# Shaping a nanobody against a Pseudomonas DUF2591 protein

A protein surface made of exposed strands poses a mixed chemical problem. Its backbone offers hydrogen bonds that demand precise alignment, while its side chains place aromatic rings beside polar and charged groups. A binder must cover the nonpolar patches without stranding polar atoms away from water. The site considered here, formed by strands with neighboring loops and helices, belonged to a DUF2591 domain-containing protein from Pseudomonas, and the sequence may represent just one domain.

Target sequence: MMRYQTVELNDLEGWWLDYVIAGEVCEYGTNVSWRPGGYGADLTISVRKGPWKKFSPSTLWADAGPLIEEFRISLKHFDQGGWEASLESGESFTHHFPLIAAMKVLAMSKDKDGFQIQMYS

The binder was a 115-residue nanobody, with three recognition loops, CDR1 to CDR3, on a supporting framework.

Starting sequence: QVQLVESGGGLVQAGGSLRLSCAASGFDIKYRLMAWYRQAPGKEREWVAAIEGDGSTTKYADSVKGRFTISRDNAKNTVYLQMNSLKPEDTAVYYCYVYVGGDYWGQGTQVTVSA

Folding the sequences together gives this model.
Amino acid sequence: MMRYQTVELNDLEGWWLDYVIAGEVCEYGTNVSWRPGGYGADLTISVRKGPWKKFSPSTLWADAGPLIEEFRISLKHFDQGGWEASLESGESFTHHFPLIAAMKVLAMSKDKDGFQIQMYS
Amino acid sequence: QVQLVESGGGLVQAGGSLRLSCAASGFDIKYRLMAWYRQAPGKEREWVAAIEGDGSTTKYADSVKGRFTISRDNAKNTVYLQMNSLKPEDTAVYYCYVYVGGDYWGQGTQVTVSA
Repeated sequence: MMRYQTVELNDLEGWWLDYVIAGEVCEYGTNVSWRPGGYGADLTISVRKGPWKKFSPSTLWADAGPLIEEFRISLKHFDQGGWEASLESGESFTHHFPLIAAMKVLAMSKDKDGFQIQMYS
Repeated sequence: QVQLVESGGGLVQAGGSLRLSCAASGFDIKYRLMAWYRQAPGKEREWVAAIEGDGSTTKYADSVKGRFTISRDNAKNTVYLQMNSLKPEDTAVYYCYVYVGGDYWGQGTQVTVSA
């Protein structure tokens, strides 16, 4: 039996944010898996039965870059070391880390009251 | 449009407490990094505390760690600064700050700590 926890946008941290991006934003046919790792969990994805690879767009530019390009995410640094991420559709989010801002604004664009995270494993 | 209105400042004796409020309008604070700054006479404005847009992380200047607490109430669209164990060195005008397509500052609220 699958068990899910509903998590609001602001409570998406670490691999939970990456999990939501994999499930809600990445292309159809993306499978996601996670297992315990360092602090939290290691998330991997497989696209259309391809090889499994690590996926951490909230911390790794190599993973975030294609999403930033596809969704045309604007990033603006402002004083005090903050970053604003924004979409052409008008949503925006600010954070001290630019990739977290970017992935948060993508999750926000799904306009959900909460996101389901598989908690069983 | 975007507005920030601070309140709660005043005169207090050293060792006392004050709670500052920053009422925001024109945007939703739960999606924004919010911060407090202060400026004493003759000094540059300095950062005091910040709270991330997701509310999970707070940061403090070394001079106020352990004494000040930043928090927020999303339902009231308001950010707070609880100031405990106040010192004369905390005397300043305190400003609320947000970035929403640009920098926005409140008008400030005076905090005066007497010896």

Residues are numbered sequentially along each chain, rather than by an antibody convention. All structures and binding effects were predicted from computer models, not measured.

In the starting complex, the binder's CDR1 lay against target residues Ser92 to His96, with Tyr31 also reaching the target's Leu9 and Met108. CDR2 met the target's Asn10, His95 and His96, while CDR3 faced its Lys76, Phe78 and Glu84. Each step below was made on, and compared with, the best design so far, called the baseline.

## Step 1. Gly53Ala

Gly53Ala was predicted to be favorable for binding. Gly53, in the binder's CDR2, had formed a backbone hydrogen bond to the target's Asn10. Alanine kept that bond and added packing against the target's Phe93. The gain probably came from placing a methyl group beside an aromatic ring, which buries nonpolar surface with little added bulk. The mutation entered the baseline.

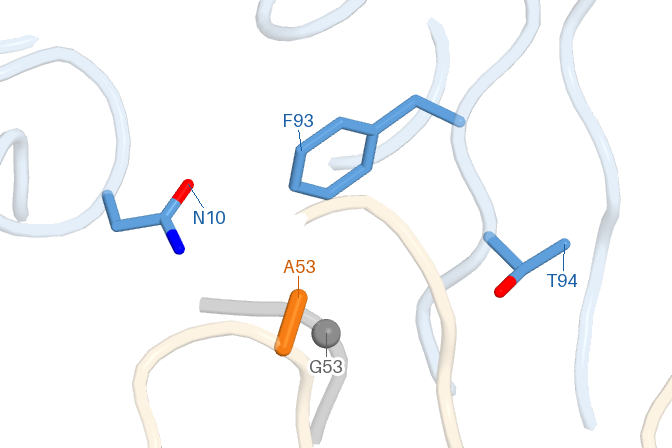
Gly53Ala near the target's Asn10, Phe93 and Thr94, with the old side chain in gray, the new one in orange and target residues in blue. Each close-up shows one of several predicted models, with close polar atoms joined by dashes; the discussion ignores those that don't recur across predictions.

## Step 2. Leu33Ile + Tyr99Arg

The Leu33Ile + Tyr99Arg form was predicted to grip the target more tightly. In CDR1, isoleucine preserved leucine's backbone hydrogen bond to the target's Thr94 and its packing on Thr94, His95 and His96. In CDR3, arginine retained tyrosine's packing on the target's Lys76, Phe78 and Glu84 and added a salt bridge to Glu84, although its positive charge lay close to that of Lys76.

Nearby contacts rearranged. The binder's Arg32 gave up its own salt bridge to Glu84 and gained a hydrogen bond to the backbone of the target's Ser92. Framework Tyr37 gained a hydrogen bond to the target's Asp79, and framework Trp47 replaced Tyr37 and Tyr97 against the target's Gln80. The new charge pairing was a plausible benefit, but neither mutation was tested alone. Both were carried forward.

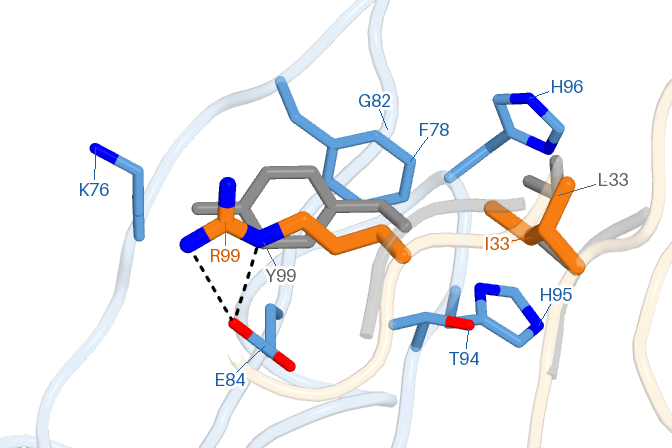
Leu33Ile + Tyr99Arg with the target's Lys76, Phe78, Glu84 and Thr94 to His96.

## Step 3. Glu52Arg + Asp54Asn

Glu52Arg + Asp54Asn was judged strongly destabilizing for the modelled complex. No reliable binding arrangement emerged, so the new contacts were unknown. In the baseline's CDR2, Glu52 packed on the target's His95 and His96 and hydrogen-bonded to both the side chain and backbone of His96. Asp54 rested on the target's Asn10, near the like charge of Glu13. A long, positive arginine may have fitted poorly beside the histidines, but the asparagine could also have contributed. Both mutations were discarded.

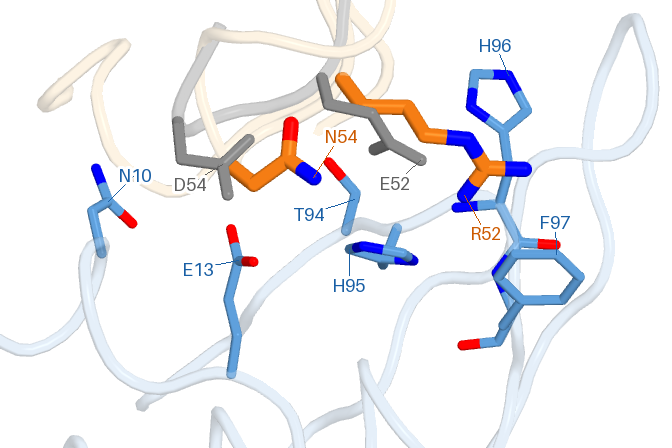
Glu52Arg + Asp54Asn laid onto the baseline pose, near the target's Asn10, Glu13, His95 and His96.

## Step 4. Ile33Tyr

Ile33Tyr produced a large decrease in predicted binding. The binder's Ile33 had fitted against the target's Thr94, His95 and His96 while its backbone bonded to Thr94. With tyrosine, the nanobody could not be placed with confidence. A rigid ring with a polar tip probably could not occupy the same space without disturbing that alignment. Isoleucine was retained.

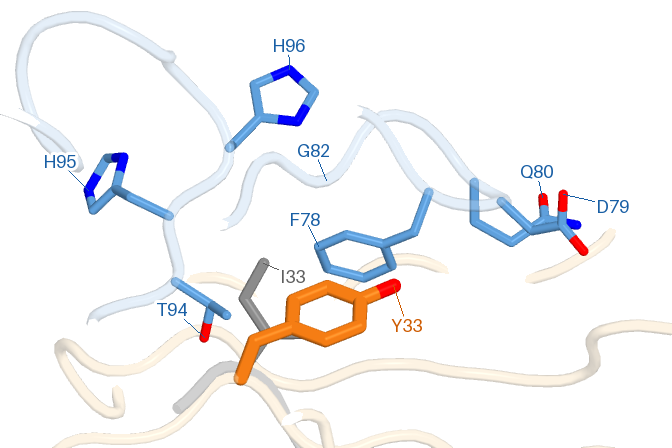
Ile33Tyr among the target's Phe78, Gln80, Thr94, His95 and His96.

## Step 5. Arg32Tyr + Glu52Ala

Arg32Tyr + Glu52Ala was predicted to reduce binding sharply. The binder's Arg32 had packed on the target's Ser92 and hydrogen-bonded to its side chain and backbone, while Glu52 had engaged the target's histidine pair. The variant gave no dependable model of the complex. Altering two polar contacts along the same stretch of target may have been too much at once, though their separate costs were unresolved. The baseline stood.

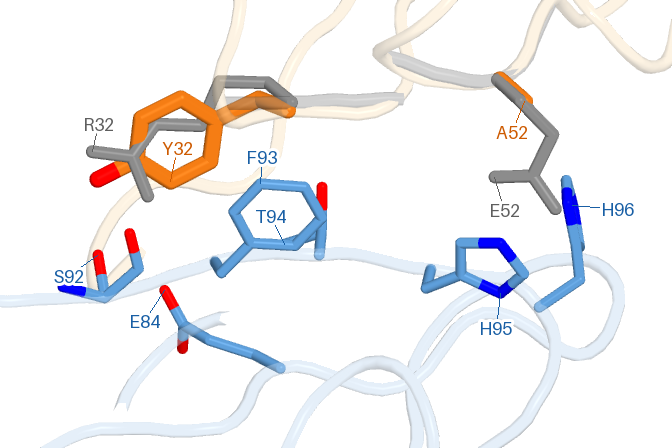
Arg32Tyr + Glu52Ala superimposed on the baseline pose, beside the target's Glu84 and Ser92 to His96.

## Step 6. Arg32Tyr + Ile33Val

Arg32Tyr + Ile33Val was predicted to be unfavorable for binding. The binder's Tyr32 still packed on and hydrogen-bonded to the target's Ser92, and also reached Thr94, but it lacked arginine's bond to the Ser92 backbone. Val33 kept the backbone bond to Thr94 and the packing on Thr94 and His95, while exchanging the target's His96 for Gly81. Framework Tyr37 shifted its hydrogen bond to the backbone of the target's Asp79.

The lost hydrogen bond or valine's shorter reach could have explained the decline, and neither mutation was kept. Because Tyr32 allowed a defined complex here, it was unlikely to be the whole explanation for step 5.

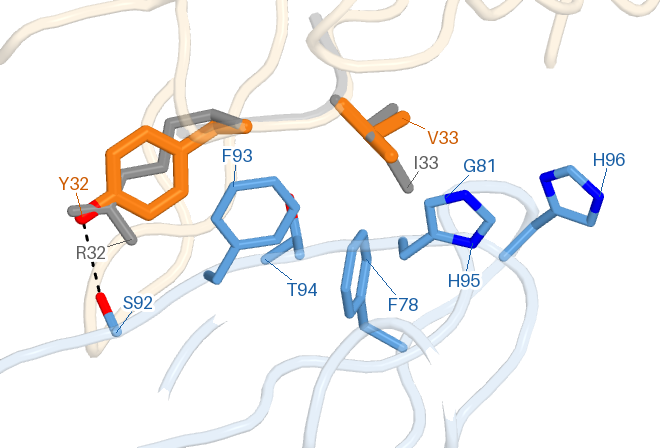
Arg32Tyr + Ile33Val against the target's Gly81 and Ser92 to His96.

## Step 7. Glu52Thr

The Glu52Thr form was predicted to grip the target about as tightly as the baseline. Threonine still packed on the target's His96 but lost both of glutamate's hydrogen bonds and the contact with His95. Those interactions were apparently dispensable, perhaps because bonding a charged group at an interface only repays the cost of removing its water. This also argued against blaming steps 3 and 5 simply on the loss of those bonds. With no clear gain, Glu52 stayed.

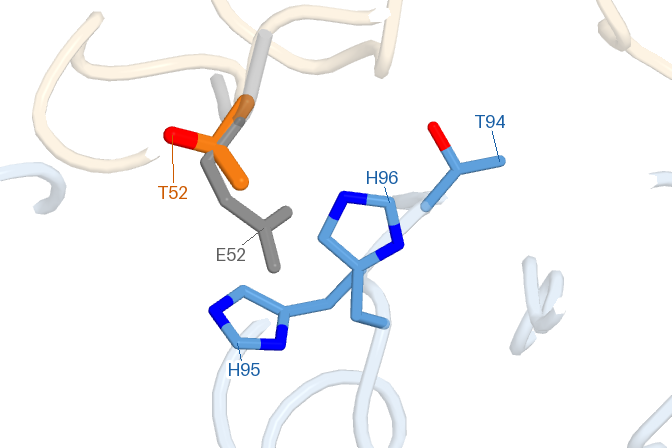
Glu52Thr beside the target's Thr94, His95 and His96.

## Step 8. Asp54Gly

Asp54Gly was judged roughly neutral for the modelled complex. Removing this CDR2 side chain eliminated a negative charge near the target's Glu13, but left only a glancing contact with Asn10. Relief of repulsion may have offset the lost packing, or both may have mattered little. Asp54 remained in the baseline.

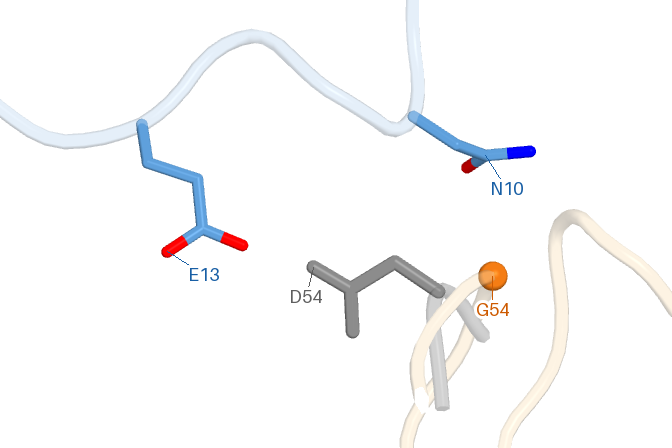
Asp54Gly near the target's Asn10 and Glu13.

## Step 9. Lys30Arg + Arg32Thr

Lys30Arg + Arg32Thr caused a steep decrease in predicted binding. At CDR1 position 30, arginine made the same backbone hydrogen bond to the target's Asn10 as lysine had. Thr32, however, lost all of arginine's contacts with the target's Ser92 and merely brushed Thr94. Its short reach was the likelier cause, although the paired change did not isolate it. Neither mutation was adopted.

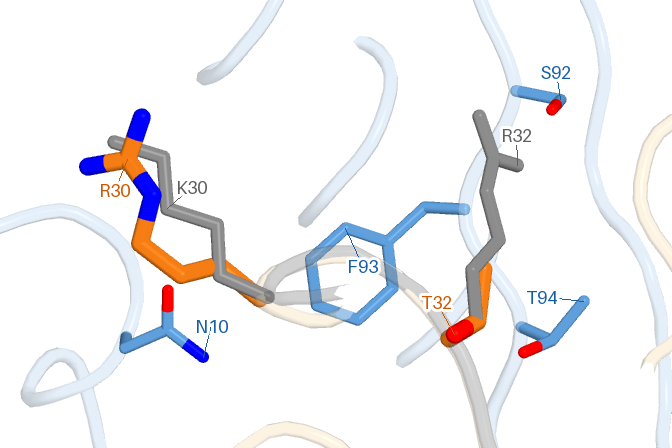
Lys30Arg + Arg32Thr with the target's Asn10, Ser92, Phe93 and Thr94.

## Step 10. Asp54Leu

Asp54Leu was predicted to reduce binding greatly. It replaced the binder's aspartate beside the target's Asn10 and Glu13, and no trustworthy pose was obtained. Since glycine had been tolerated, losing the carboxylate was an unlikely explanation. More probably, a bulkier hydrophobic group suited these polar surroundings or the CDR2 conformation poorly. The baseline was unchanged.

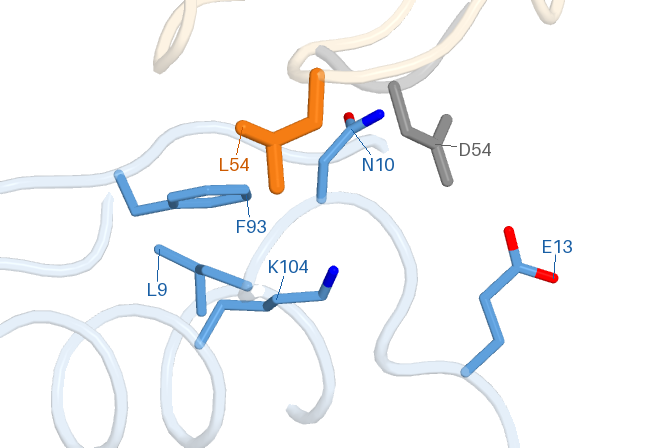
Asp54Leu near the target's Leu9, Asn10, Glu13, Phe93 and Lys104.

## Step 11. Ile33Asn + Arg99Gln

Ile33Asn + Arg99Gln was predicted to be highly unfavorable for binding. The binder's Ile33 had supplied nonpolar packing on the target's Thr94 to His96, and Arg99 had paired with the target's Glu84. Asparagine offered less nonpolar surface, and neutral glutamine could not form a salt bridge. Either deficit might have mattered, but the position of the nanobody was too uncertain to show new contacts. Both mutations were rejected.

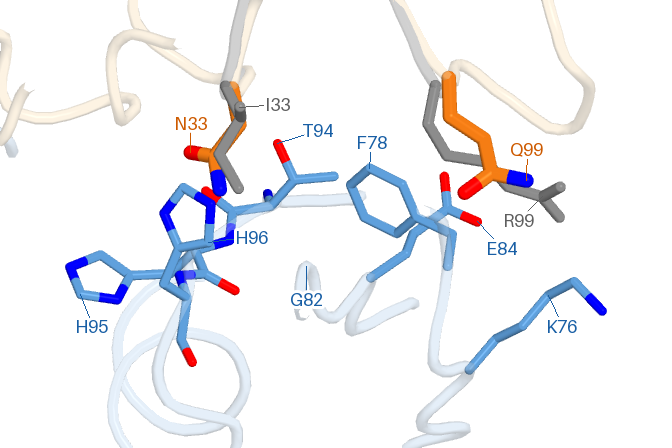
Ile33Asn + Arg99Gln placed on the baseline pose, with the target's Lys76, Phe78, Glu84 and Thr94 to His96.

## Step 12. Lys59Thr + Arg99Ile

The Lys59Thr + Arg99Ile form was predicted to grip the target less tightly. In CDR2, Lys59 had packed on the target's His96, whereas threonine found no consistent partner. Ile99 packed on the target's Phe78, Gly81 and Glu84, losing both the salt bridge and the contact with Lys76.

The binder's Arg32 resumed its salt bridge to Glu84 and released the Ser92 backbone. Its Ile33 lost contact with His96, and its Tyr37 traded the bond to the target's Asp79 for packing on Gln80. This partial reversal of step 2 suggested that Arg99 helped organize neighboring contacts, though Lys59Thr may have shared the cost. The baseline was kept.

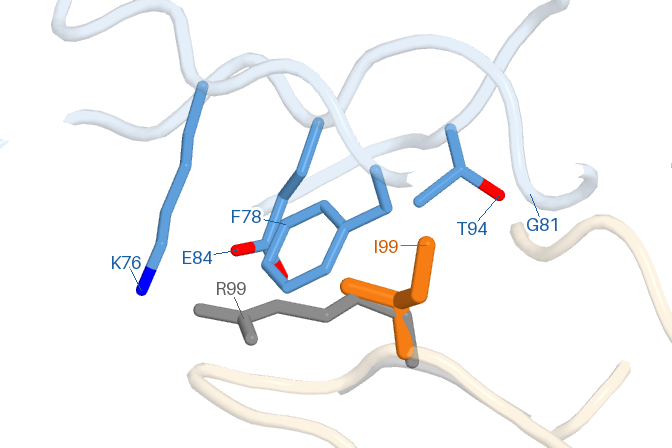
Arg99Ile beside the target's Lys76, Phe78, Gly81 and Glu84.

## Step 13. Ile33Gln

Ile33Gln was judged severely destabilizing for the modelled complex. Glutamine kept the backbone hydrogen bond to the target's Thr94 but lost all of isoleucine's packing on Thr94, His95 and His96. The binder's Asp54 also lost contact with the target's Asn10. Together with step 4, this single mutation suggested that position 33 needed a compact hydrophobic side chain as well as its backbone bond. Ile33 was retained.

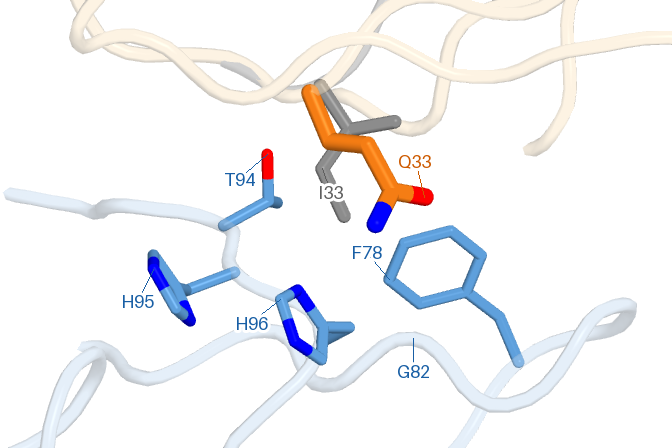
Ile33Gln near the target's Phe78, Thr94, His95 and His96.

## Step 14. Ala53Gln + Val100Lys

Ala53Gln + Val100Lys led to a decrease in predicted binding. Gln53 packed on the target's Phe93, as alanine had, and Lys100 in CDR3 only grazed the target's Glu84 and Ser92, as valine had. The binder's Arg32 and Arg99 even gained packing on the target's Thr94. The contacts therefore did not explain the decline. Neither mutation was carried forward.

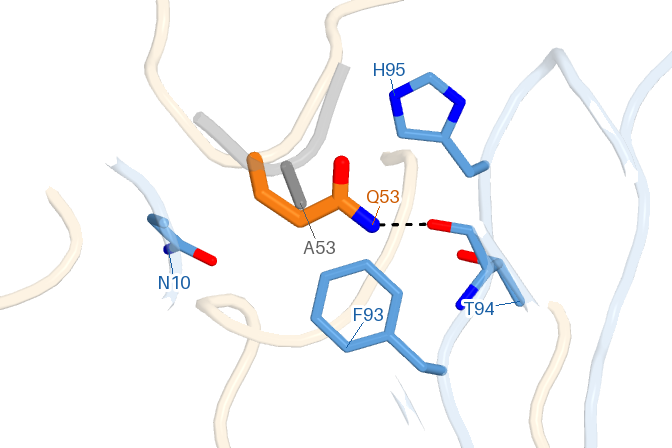
Ala53Gln with the target's Asn10, Phe93, Thr94 and His95.

## Step 15. Arg32Gln + Tyr97Gln

Arg32Gln + Tyr97Gln was predicted to reduce binding. The binder's Gln32 kept the hydrogen bond to the backbone of the target's Ser92 and added one to Thr94, but lost the packing and side-chain bond at Ser92. In CDR3, Tyr97 had packed on the target's Phe78, whereas glutamine made no lasting contact. Losing the aromatic pairing, the fuller hold on Ser92, or both could have been responsible. The baseline stood.

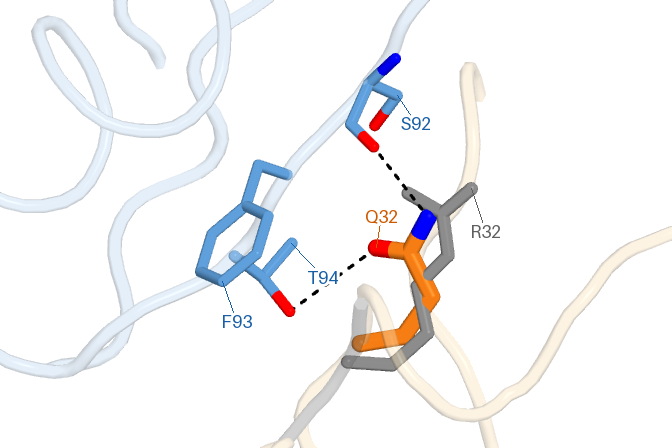
Arg32Gln beside the target's Ser92, Phe93 and Thr94.

## Step 16. Tyr31Phe + Lys59Arg

Tyr31Phe + Lys59Arg was predicted to be about neutral for binding. In CDR1, Phe31 reproduced tyrosine's packing on the target's Leu9, Phe93 and Met108 and its backbone-to-backbone hydrogen bond with Thr94, suggesting that the ring mattered more than the hydroxyl. Arg59 made only marginal contact with the target's His96, where lysine had packed, and the binder's Ile33 also lost its packing there. The pair offered no clear advantage and was not adopted.

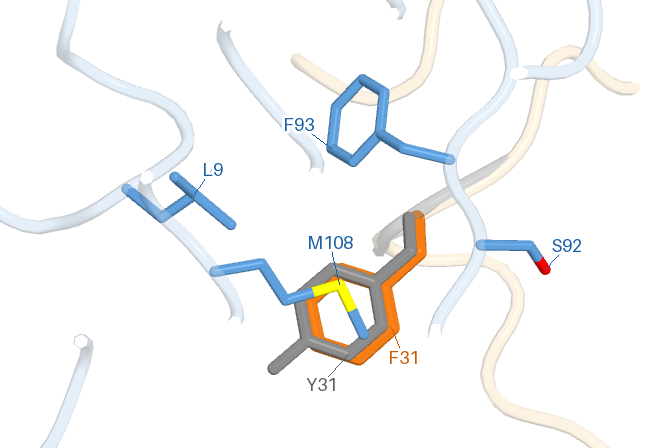
Tyr31Phe among the target's Leu9, Ser92, Phe93 and Met108.

## The final design and what the site favors

The best design was the baseline established in step 2, carrying Leu33Ile + Gly53Ala + Tyr99Arg. Its predicted binding was far better than that of the starting nanobody, although confidence in the modelled interface was only moderate.

Final sequence: QVQLVESGGGLVQAGGSLRLSCAASGFDIKYRIMAWYRQAPGKEREWVAAIEADGSTTKYADSVKGRFTISRDNAKNTVYLQMNSLKPEDTAVYYCYVRVGGDYWGQGTQVTVSA

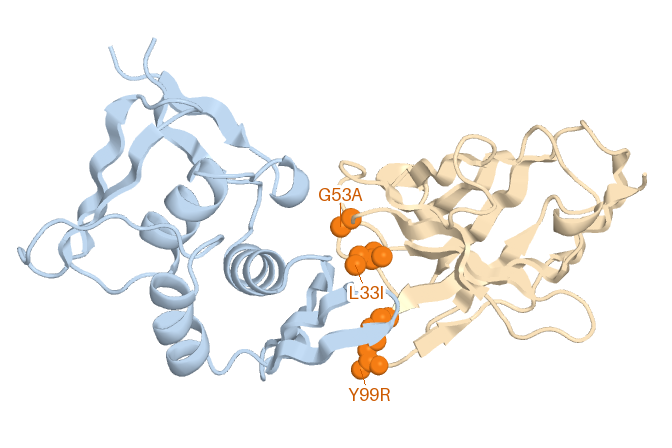
The whole final complex, with the target in pale blue, the binder in pale orange and the side chains that differ from the start as orange spheres.

The predictions favored an interface centered on CDR1, with binder positions 31 and 33 bonded through their backbones to the target's Thr94. Position 31 suited an aromatic ring against the target's Leu9, Phe93 and Met108. Position 33 suited isoleucine or leucine against the target's Thr94 to His96, while tyrosine and glutamine were very costly. At position 32, arginine engaged the target's Ser92, and every variant replacing it fared worse, though each included a second mutation.

Around this core, the models favored alanine at binder position 53 beside the target's Phe93. The best design also placed Arg99 against the target's Glu84 and Tyr97 on its Phe78, choices supported only by paired mutations. There was more latitude at binder position 52, which accepted glutamate or threonine, and at position 54, which accepted aspartate or glycine. The predictions argued most clearly against an aromatic or polar side chain at 33 and a bulky hydrophobic one at 54, and more tentatively against shortening Arg32 or removing the charge at 99.